A nanobody against an HPr family phosphocarrier protein

The starting design is a 120-residue nanobody that sits against a mostly helical face of its target, an HPr family phosphocarrier protein from a Planctomycetota bacterium. All structures and binding effects here are computed predictions, not measurements.

Target sequence: MDERTEAERSARIVNTEGLHARPCHDVVSVALEYECEFRVACRGTQVDGRGVMTLMTLGAANGDELVLWARGEGAEELVERVARLVEAGFEQSA

Starting nanobody: EVQLVESGGGLVQAGGSLRLSCAASGFTISGNFVYWYRQAPGKEREWVAAILADGSTDYADSVKGRFTISRDNSKNTVYLQMNSLKPEDTAVYYCNVLYDTSPSGSESYWGQGTQVTVSS

Predicted complex (target, then binder):
Amino acid sequence: MDERTEAERSARIVNTEGLHARPCHDVVSVALEYECEFRVACRGTQVDGRGVMTLMTLGAANGDELVLWARGEGAEELVERVARLVEAGFEQSA
Amino acid sequence: EVQLVESGGGLVQAGGSLRLSCAASGFTISGNFVYWYRQAPGKEREWVAAILADGSTDYADSVKGRFTISRDNSKNTVYLQMNSLKPEDTAVYYCNVLYDTSPSGSESYWGQGTQVTVSS
């Protein structure tokens, strides 16, 4: 894959607690599987999606739309996997 | 080297209590997010609790009111107090840190796990 592969996808937060402790862990854990530049934006503020503390600073809440952006090998898969987590409300399998 | 070592697991009867410890070395637990996860045989690893850098806590619905996560910065250790234990709580319990190495992001470190077995 070309190191210039770039992908972007939007996803709306549906879980009550929003992008809090465990959801942030989920997002960062997926991001760490890739060697991608990864950013998450909410309400015009963009942060590094590979940093758990920076991700928490977004304060993204139920109903907010996230814009997921990545560049690098696997960028399309990374944004799609995170989008699926967001759209599923970060639910753990029963 | 960053290491997490869990301890305090064991065999306990339903309704009993256990206190798990997660001792950290190679970094300071204060200022970091520390998580407890568990994995039962044949199941996926599931989140249990978190203590955030500012000391605030969060819990999975299945353990709210029964488990308490806490931190002792002087001992560089995070605890999980587990009360009113049920057979469903049987699992290997792991602690995890997403150690933020800003500006370069986070690094994930897991402990070896400690077995908790709750007999009926």
């Amino acid at each position: 894959m070309d190191e210039r592969t770039e992908a972007e996808r939007s996803a709306r937060i549906v879980n009550t607690e929003g992008l809090h402790a465990r959801p942030c862990h989920d997002v960062v854990s997926v991001a760490l599987e890739y060697e991608c530049e990864f950013r998450v934006a909410c309400r015009g503020t963009q942060v590094d999606g590979r940093g758990v503390m920076t991700l928490m600073t977004l304060g993204a809440a139920n109903g907010d739309e996230l814009v997921l952006w990545a560049r690098g090998e696997g960028a399309e898969e990374l944004v799609e996997r995170v989008a699926r987590l967001v759209e599923a409300g970060f639910e753990q399998s029963a | 080297e960053v290491q997490l070592v869990e301890s305090g697991g064991g065999l306990v009867q339903a309704g009993g209590s256990l206190r798990l410890s997660c001792a950290a070395s190679g970094f300071t637990i204060s200022g970091n997010f520390v998580y407890w996860y568990r994995q039962a045989p044949g199941k996926e690893r599931e989140w249990v609790a978190a203590i955030l850098a500012d000391g605030s806590t969060d819990y999975a619905d299945s353990v709210k009111g029964r488990f308490t996560i806490s931190r002792d910065n002087s001992k560089n250790t995070v605890y999980l107090q587990m009360n009113s234990l049920k057979p469903e709580d049987t699992a290997v319990y792991y602690c995890n840190v997403l150690y933020d190495t800003s500006p370069s992001g986070s690094e994930s470190y897991w402990g070896q796990g400690t077995q908790v077995t709750v007999s009926s």

Numbering runs sequentially along each chain, not by an antibody scheme. The binder's Tyr35, Tyr37, Asn96, Leu98 and Trp110 surround target His25, while Phe33 in CDR1 covers target Val52, Met53 and Met56. Binder Trp47, Leu52 and Asp58 meet target Arg22, Ala21 and His20 respectively, and Ser106 in CDR3 hydrogen-bonds to the target backbone. Each variant is compared with the reference, the best design so far, beginning with this one.

1. If p.Tyr35Trp were the only difference from the reference, would binding remain the same? Prediction: yes, about the same. Tyrosine touches target Ala21 and His25 and hydrogen-bonds to the Ala21 backbone. Tryptophan keeps His25 but trades Ala21 for target Val52, so new nonpolar contact may offset the lost bond. The reference keeps Tyr35.

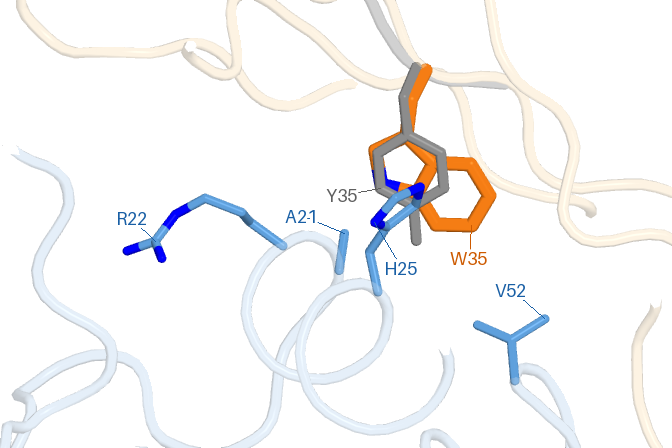
The p.Tyr35Trp site, with the old side chain gray, the new one orange, and target Ala21, Arg22, His25 and Val52 blue. Here and below, any dashes link polar atoms that lie close in one sampled model; the text goes by what most predictions agree on, which may be fewer bonds.

2. How does p.Asn96Pro affect the bound state? Prediction: it is greatly destabilised. Asn96 hydrogen-bonds to target His25, whereas the variant cannot be placed reliably on the target. Proline lacks the side-chain amide and may also distort the strand leading into CDR3.

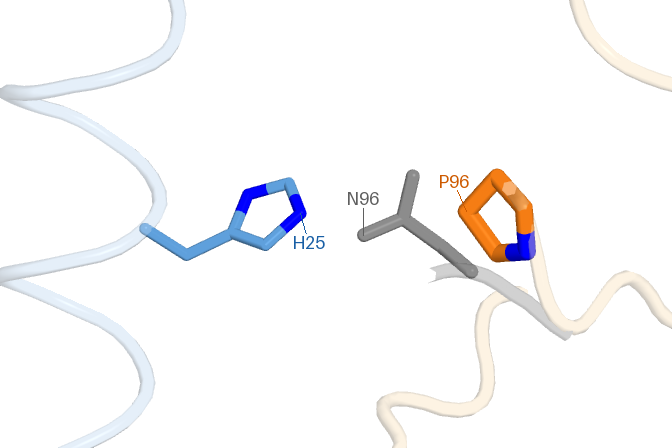
The p.Asn96Pro variant overlaid on the reference pose, beside target His25.

3. Does the p.Tyr35Gly variant bind less well than the reference? Prediction: yes, far less well. Glycine removes the ring lying against target Ala21 and His25, and no convincing complex emerges. Since tryptophan is tolerated, aromatic bulk seems important here.

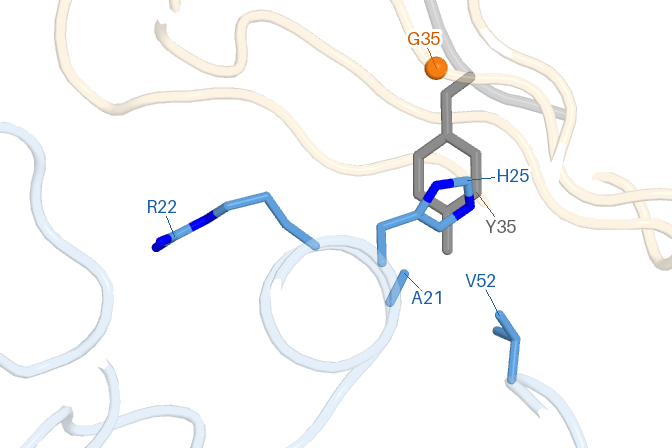
The p.Tyr35Gly site with target Ala21, His25 and Val52.

4. Does the p.Leu52Gly variant bind more tightly than the reference? Prediction: no, much less tightly. Binder Leu52, in CDR2, rests against target Ala21, and with glycine the binding geometry becomes uncertain. The position probably needs some side chain, either for contact or to restrain the loop.

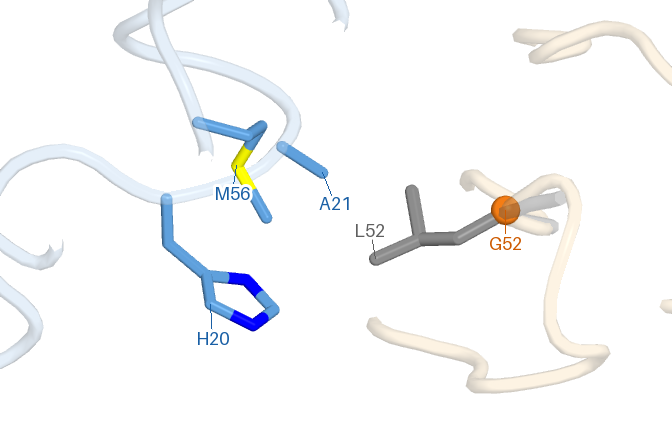
The p.Leu52Gly variant overlaid on the reference pose, near target His20, Ala21 and Met56.

5. What happens to binding with p.Tyr35Lys + p.Leu52Phe? Prediction: it decreases sharply. Both original residues touch target Ala21, and the variant has no dependable fit. Lysine puts a charge where a ring lay, while phenylalanine may crowd its neighbours, but their effects cannot be separated.

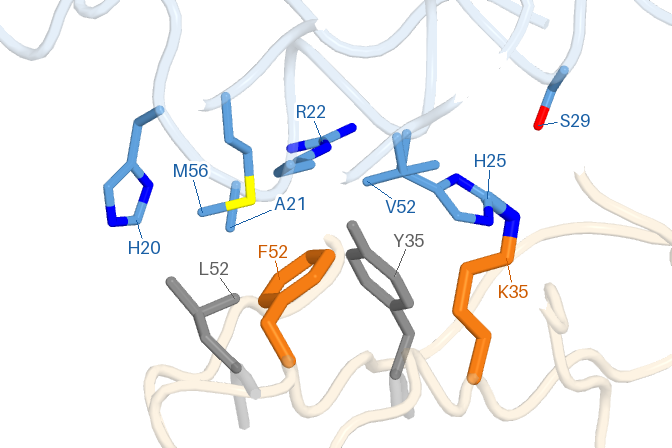
The p.Tyr35Lys + p.Leu52Phe sites with target Ala21, His25 and Met56.

6. Would the p.Asn96Leu + p.Leu98Ile variant bind less well than the reference? Prediction: yes, far less well. Asn96 hydrogen-bonds to target His25, and Leu98 nestles among target His25, Val28 and Val52. The new contacts are unresolved, but losing the polar amide, moving the branch point at 98, or both could spoil the fit.

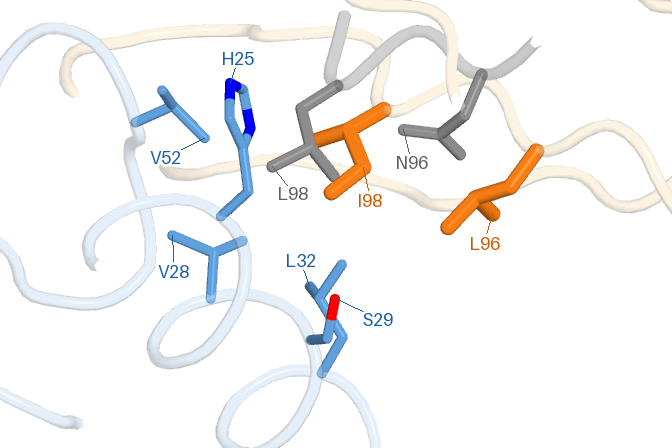
The p.Asn96Leu + p.Leu98Ile sites with target His25, Val28 and Val52.

7. If p.Ser106Pro were the only change, would binding remain the same? Prediction: no, it would decrease. Ser106 hydrogen-bonds to the backbone of target Arg50 and Val52. Proline has neither a hydroxyl nor a backbone NH to donate, which may explain why the variant's placement is doubtful.

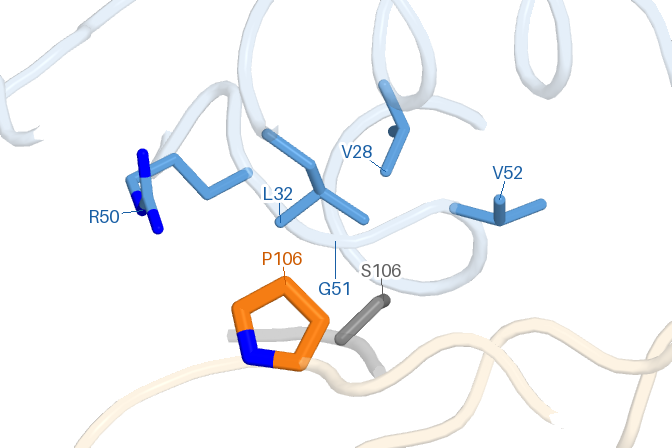
The p.Ser106Pro site with target Arg50, Gly51 and Val52.

8. What does p.Leu52Asn + p.Gly105Arg do to the bound state? Prediction: it strongly destabilises it. Binder Leu52 touches target Ala21, while Gly105 only grazes target Asp48, Arg50 and Gly51. No clear arrangement emerges. Asparagine may suit the nonpolar contact poorly, or the new arginine may repel Arg50.

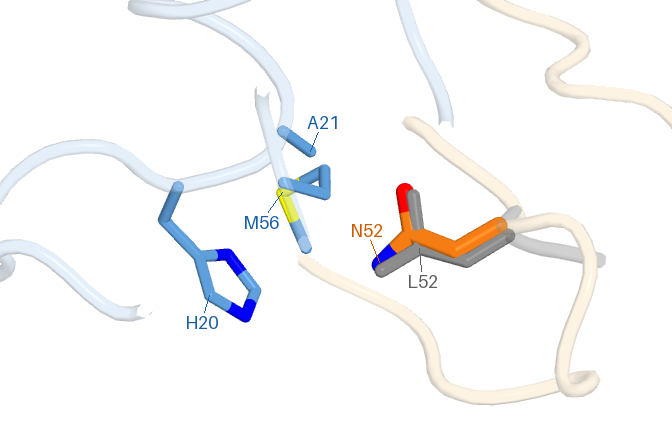
The p.Leu52Asn site overlaid on the reference pose, near target His20, Ala21 and Met56.

9. Does the p.Tyr35Ser + p.Ser106Lys variant bind less well than the reference? Prediction: yes, by a wide margin. The pair removes both the ring against target His25 and the hydroxyl beside the backbone of target Arg50. Either loss could account for the absence of a credible docked structure.

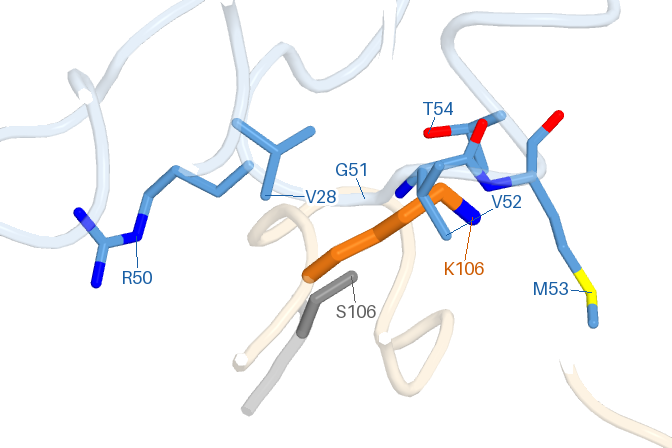
The p.Ser106Lys site overlaid on the reference pose, near target Arg50, Gly51 and Val52.

10. Does the p.Asn32Leu + p.Gly105Asp variant bind more tightly than the reference? Prediction: no, less tightly. Asn32 has no consistent target contact, Gly105 has only faint ones, and the variant's orientation is unclear. Repulsion between the new aspartate and target Asp48 is conceivable, but the contacts establish no cause.

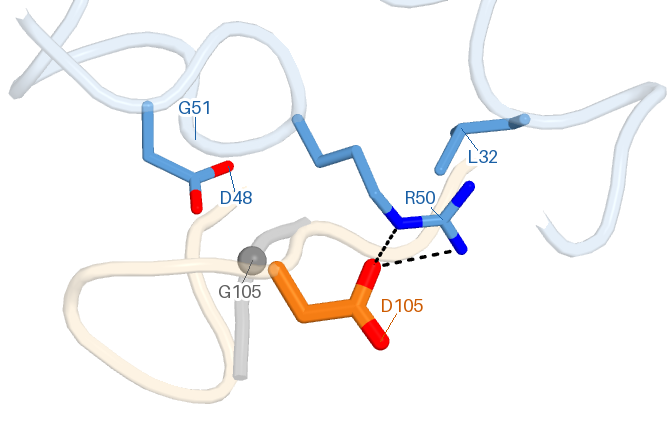
The p.Gly105Asp site with target Asp48, Arg50 and Gly51.

11. What happens to binding when p.Gly31Leu + p.Ser108Asp is introduced? Prediction: it decreases. Gly31 merely brushes target Met53, as Ser108 does target Leu32, and the new residues cannot be located with confidence. These marginal contacts do not explain the loss.

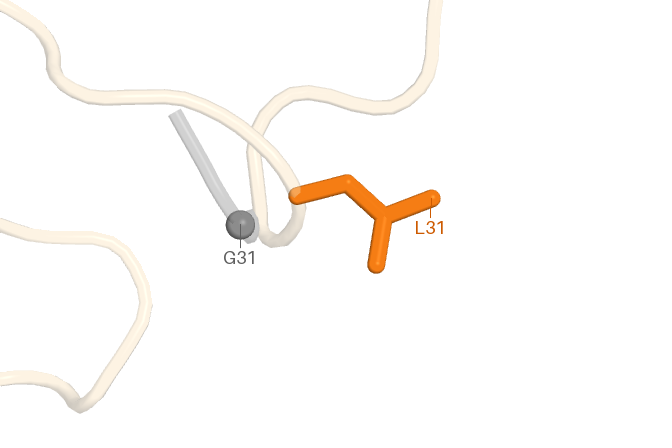
The p.Gly31Leu site, with no target residue near enough to draw.

12. Would the p.Phe33Glu + p.Tyr35Leu variant bind less well than the reference? Prediction: yes, much less well. Two interface rings disappear, leaving no well-defined complex. Glutamate seems a poor partner for the greasy target Val52, Met53 and Met56, though leucine may also cover target His25 inadequately.

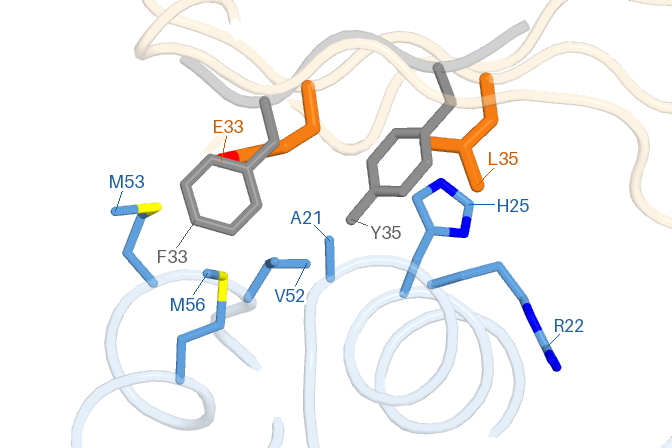
The p.Phe33Glu + p.Tyr35Leu sites with target His25, Val52, Met53 and Met56.

13. With p.Leu98Val as the only difference, would binding remain the same? Prediction: no, it would fall steeply. Leucine bridges target His25, Val28 and Val52, whereas the valine variant finds no reliable seat. Valine is nonpolar too but a carbon shorter, suggesting that reach and shape matter here.

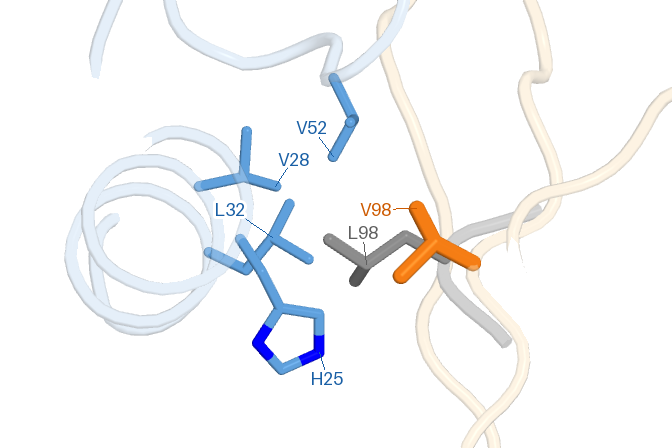
The p.Leu98Val site with target His25, Val28 and Val52.

14. How does p.Asp100Glu + p.Gly105Thr affect the bound state? Prediction: it is stabilised. Asp100 scarcely reaches target Gly51 and Met53. The longer Glu100 lies against both and hydrogen-bonds to the backbone of target Met53 and Thr54 and to the Thr54 side chain. These residues lie at the start of a helix, where exposed NH groups generally welcome a carboxylate. Thr105 adds a hydrogen bond to target Arg50, and binder Leu52 gains contact with target Met56. Either substitution could drive the gain, and both enter the new reference.

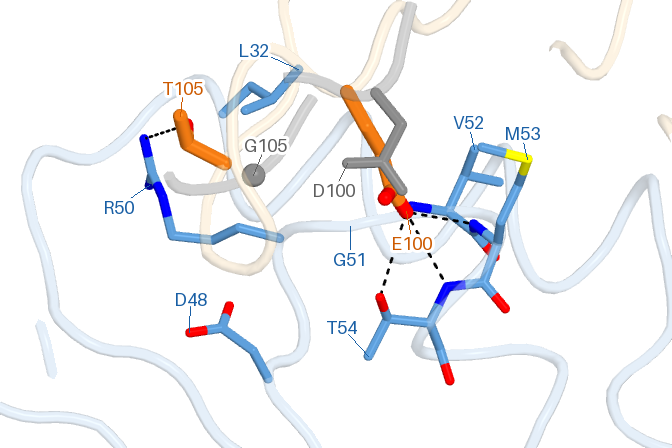
The p.Asp100Glu + p.Gly105Thr sites with target Arg50, Gly51, Met53 and Thr54.

15. Does the p.Glu100Lys variant bind less well than this new reference? Prediction: yes, far less well. Lysine cannot accept the hydrogen bonds that glutamate takes from target Met53 and Thr54, and the complex becomes ill-defined. Positive charge probably suits this end of the helix poorly.

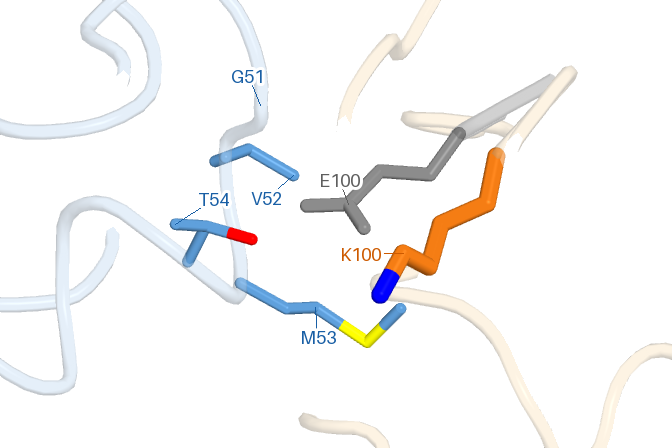
The p.Glu100Lys variant overlaid on the reference pose, near target Gly51, Met53 and Thr54.

16. Does the p.Leu52Thr variant bind more tightly than the reference? Prediction: yes, more tightly. Threonine keeps leucine's contact with target Met56 but gives up target Ala21, which binder Phe33 now touches. The backbone of binder Ser104 also gains a hydrogen bond to target Arg50. A compact side chain may let the surfaces settle together while giving support that glycine cannot. Thr52 joins the reference.

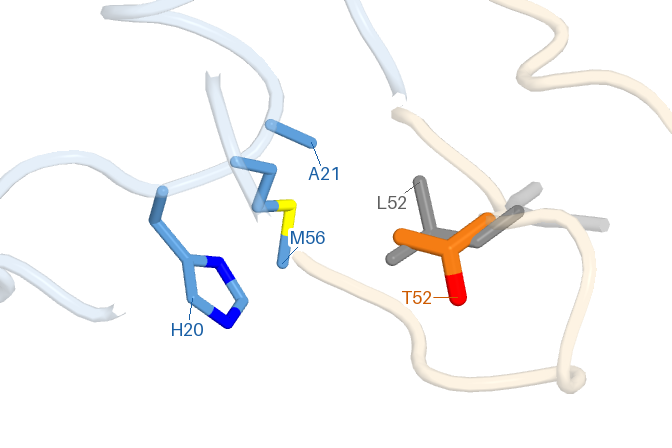
The p.Leu52Thr site with target His20, Ala21 and Met56.

17. What happens to binding with p.Leu98His + p.Ser104Thr? Prediction: it drops greatly. The variant yields no trustworthy contacts. A polar ring probably fits badly where leucine meets target Val28 and Val52. Ser104 bonds to target Arg50 through its backbone, which threonine retains, but an effect there cannot be excluded.

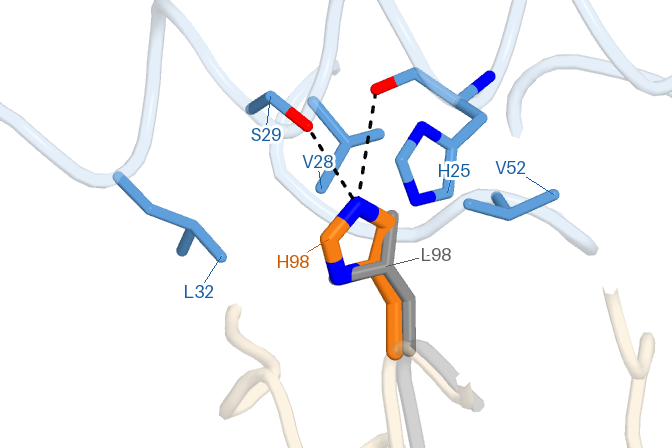
The p.Leu98His site with target His25, Val28 and Val52.

18. Would the p.Phe33Gly variant bind less well than the reference? Prediction: yes, far less well. Phe33 now spans target Ala21, Val52, Met53 and Met56. Glycine presumably leaves this hydrophobic patch uncovered, and no persuasive binding mode remains.

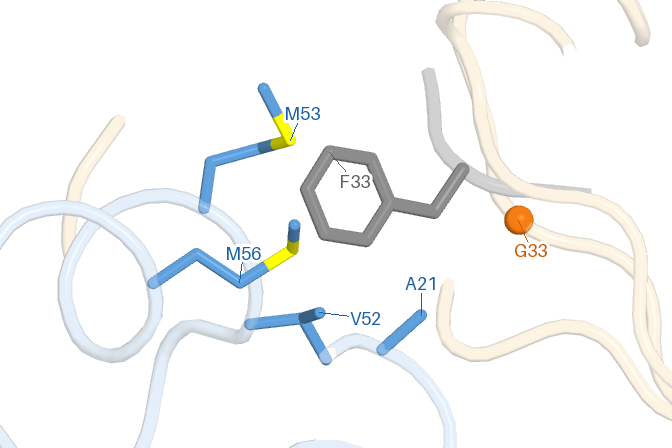
The p.Phe33Gly site with target Ala21, Val52, Met53 and Met56.

19. If p.Tyr35Phe were the only change, would binding remain the same? Prediction: no, it would decrease. The ring still touches target Ala21 and His25, but the hydrogen bond to Ala21 goes, as does the one from binder Ser104 to target Arg50. The hydroxyl appears useful, and phenylalanine, unlike tryptophan earlier, adds no contact to compensate.

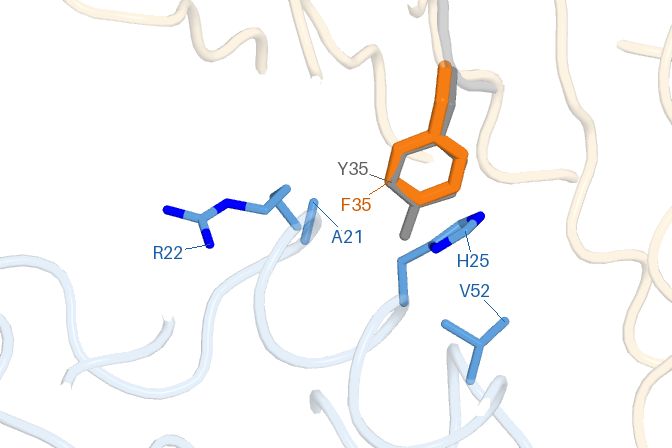
The p.Tyr35Phe site with target Ala21, His25 and Val52.

The best design overall carries p.Leu52Thr + p.Asp100Glu + p.Gly105Thr. It is predicted to bind far better than the starting design, with moderate confidence in the modelled interface.

Final nanobody: EVQLVESGGGLVQAGGSLRLSCAASGFTISGNFVYWYRQAPGKEREWVAAITADGSTDYADSVKGRFTISRDNSKNTVYLQMNSLKPEDTAVYYCNVLYETSPSTSESYWGQGTQVTVSS

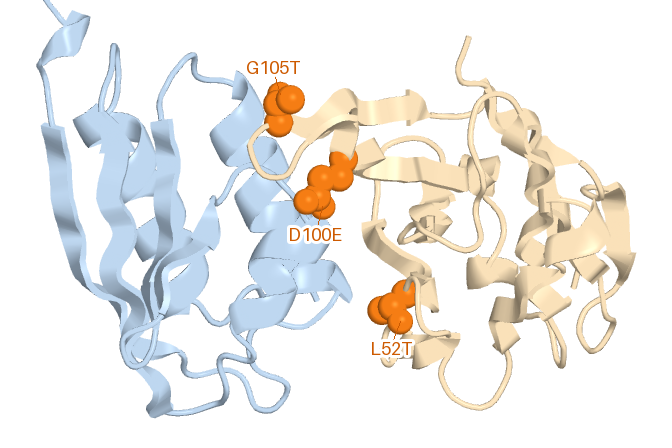
The whole final complex, with the target pale blue, the binder pale orange, and the side chains of binder Thr52, Glu100 and Thr105 as orange spheres.

Against this target, the predictions favor a closely fitted core: binder Phe33 over the hydrophobic patch around target Met53, tyrosine or tryptophan at binder position 35, and the full reach of Leu98 towards target His25 and Val28. Binder Asn96 and Tyr37 supply hydrogen bonds to His25, although Tyr37 is never varied.

Around that core, they favor a compact threonine at binder position 52 and a CDR3 that hydrogen-bonds along target Arg50 to Thr54, using Glu100 and Thr105 (introduced only as a pair) together with Ser106. They disfavor glycine at binder positions 33, 35 or 52, phenylalanine at 35, proline at 96 or 106, a shorter side chain at 98, and a positive charge at 100.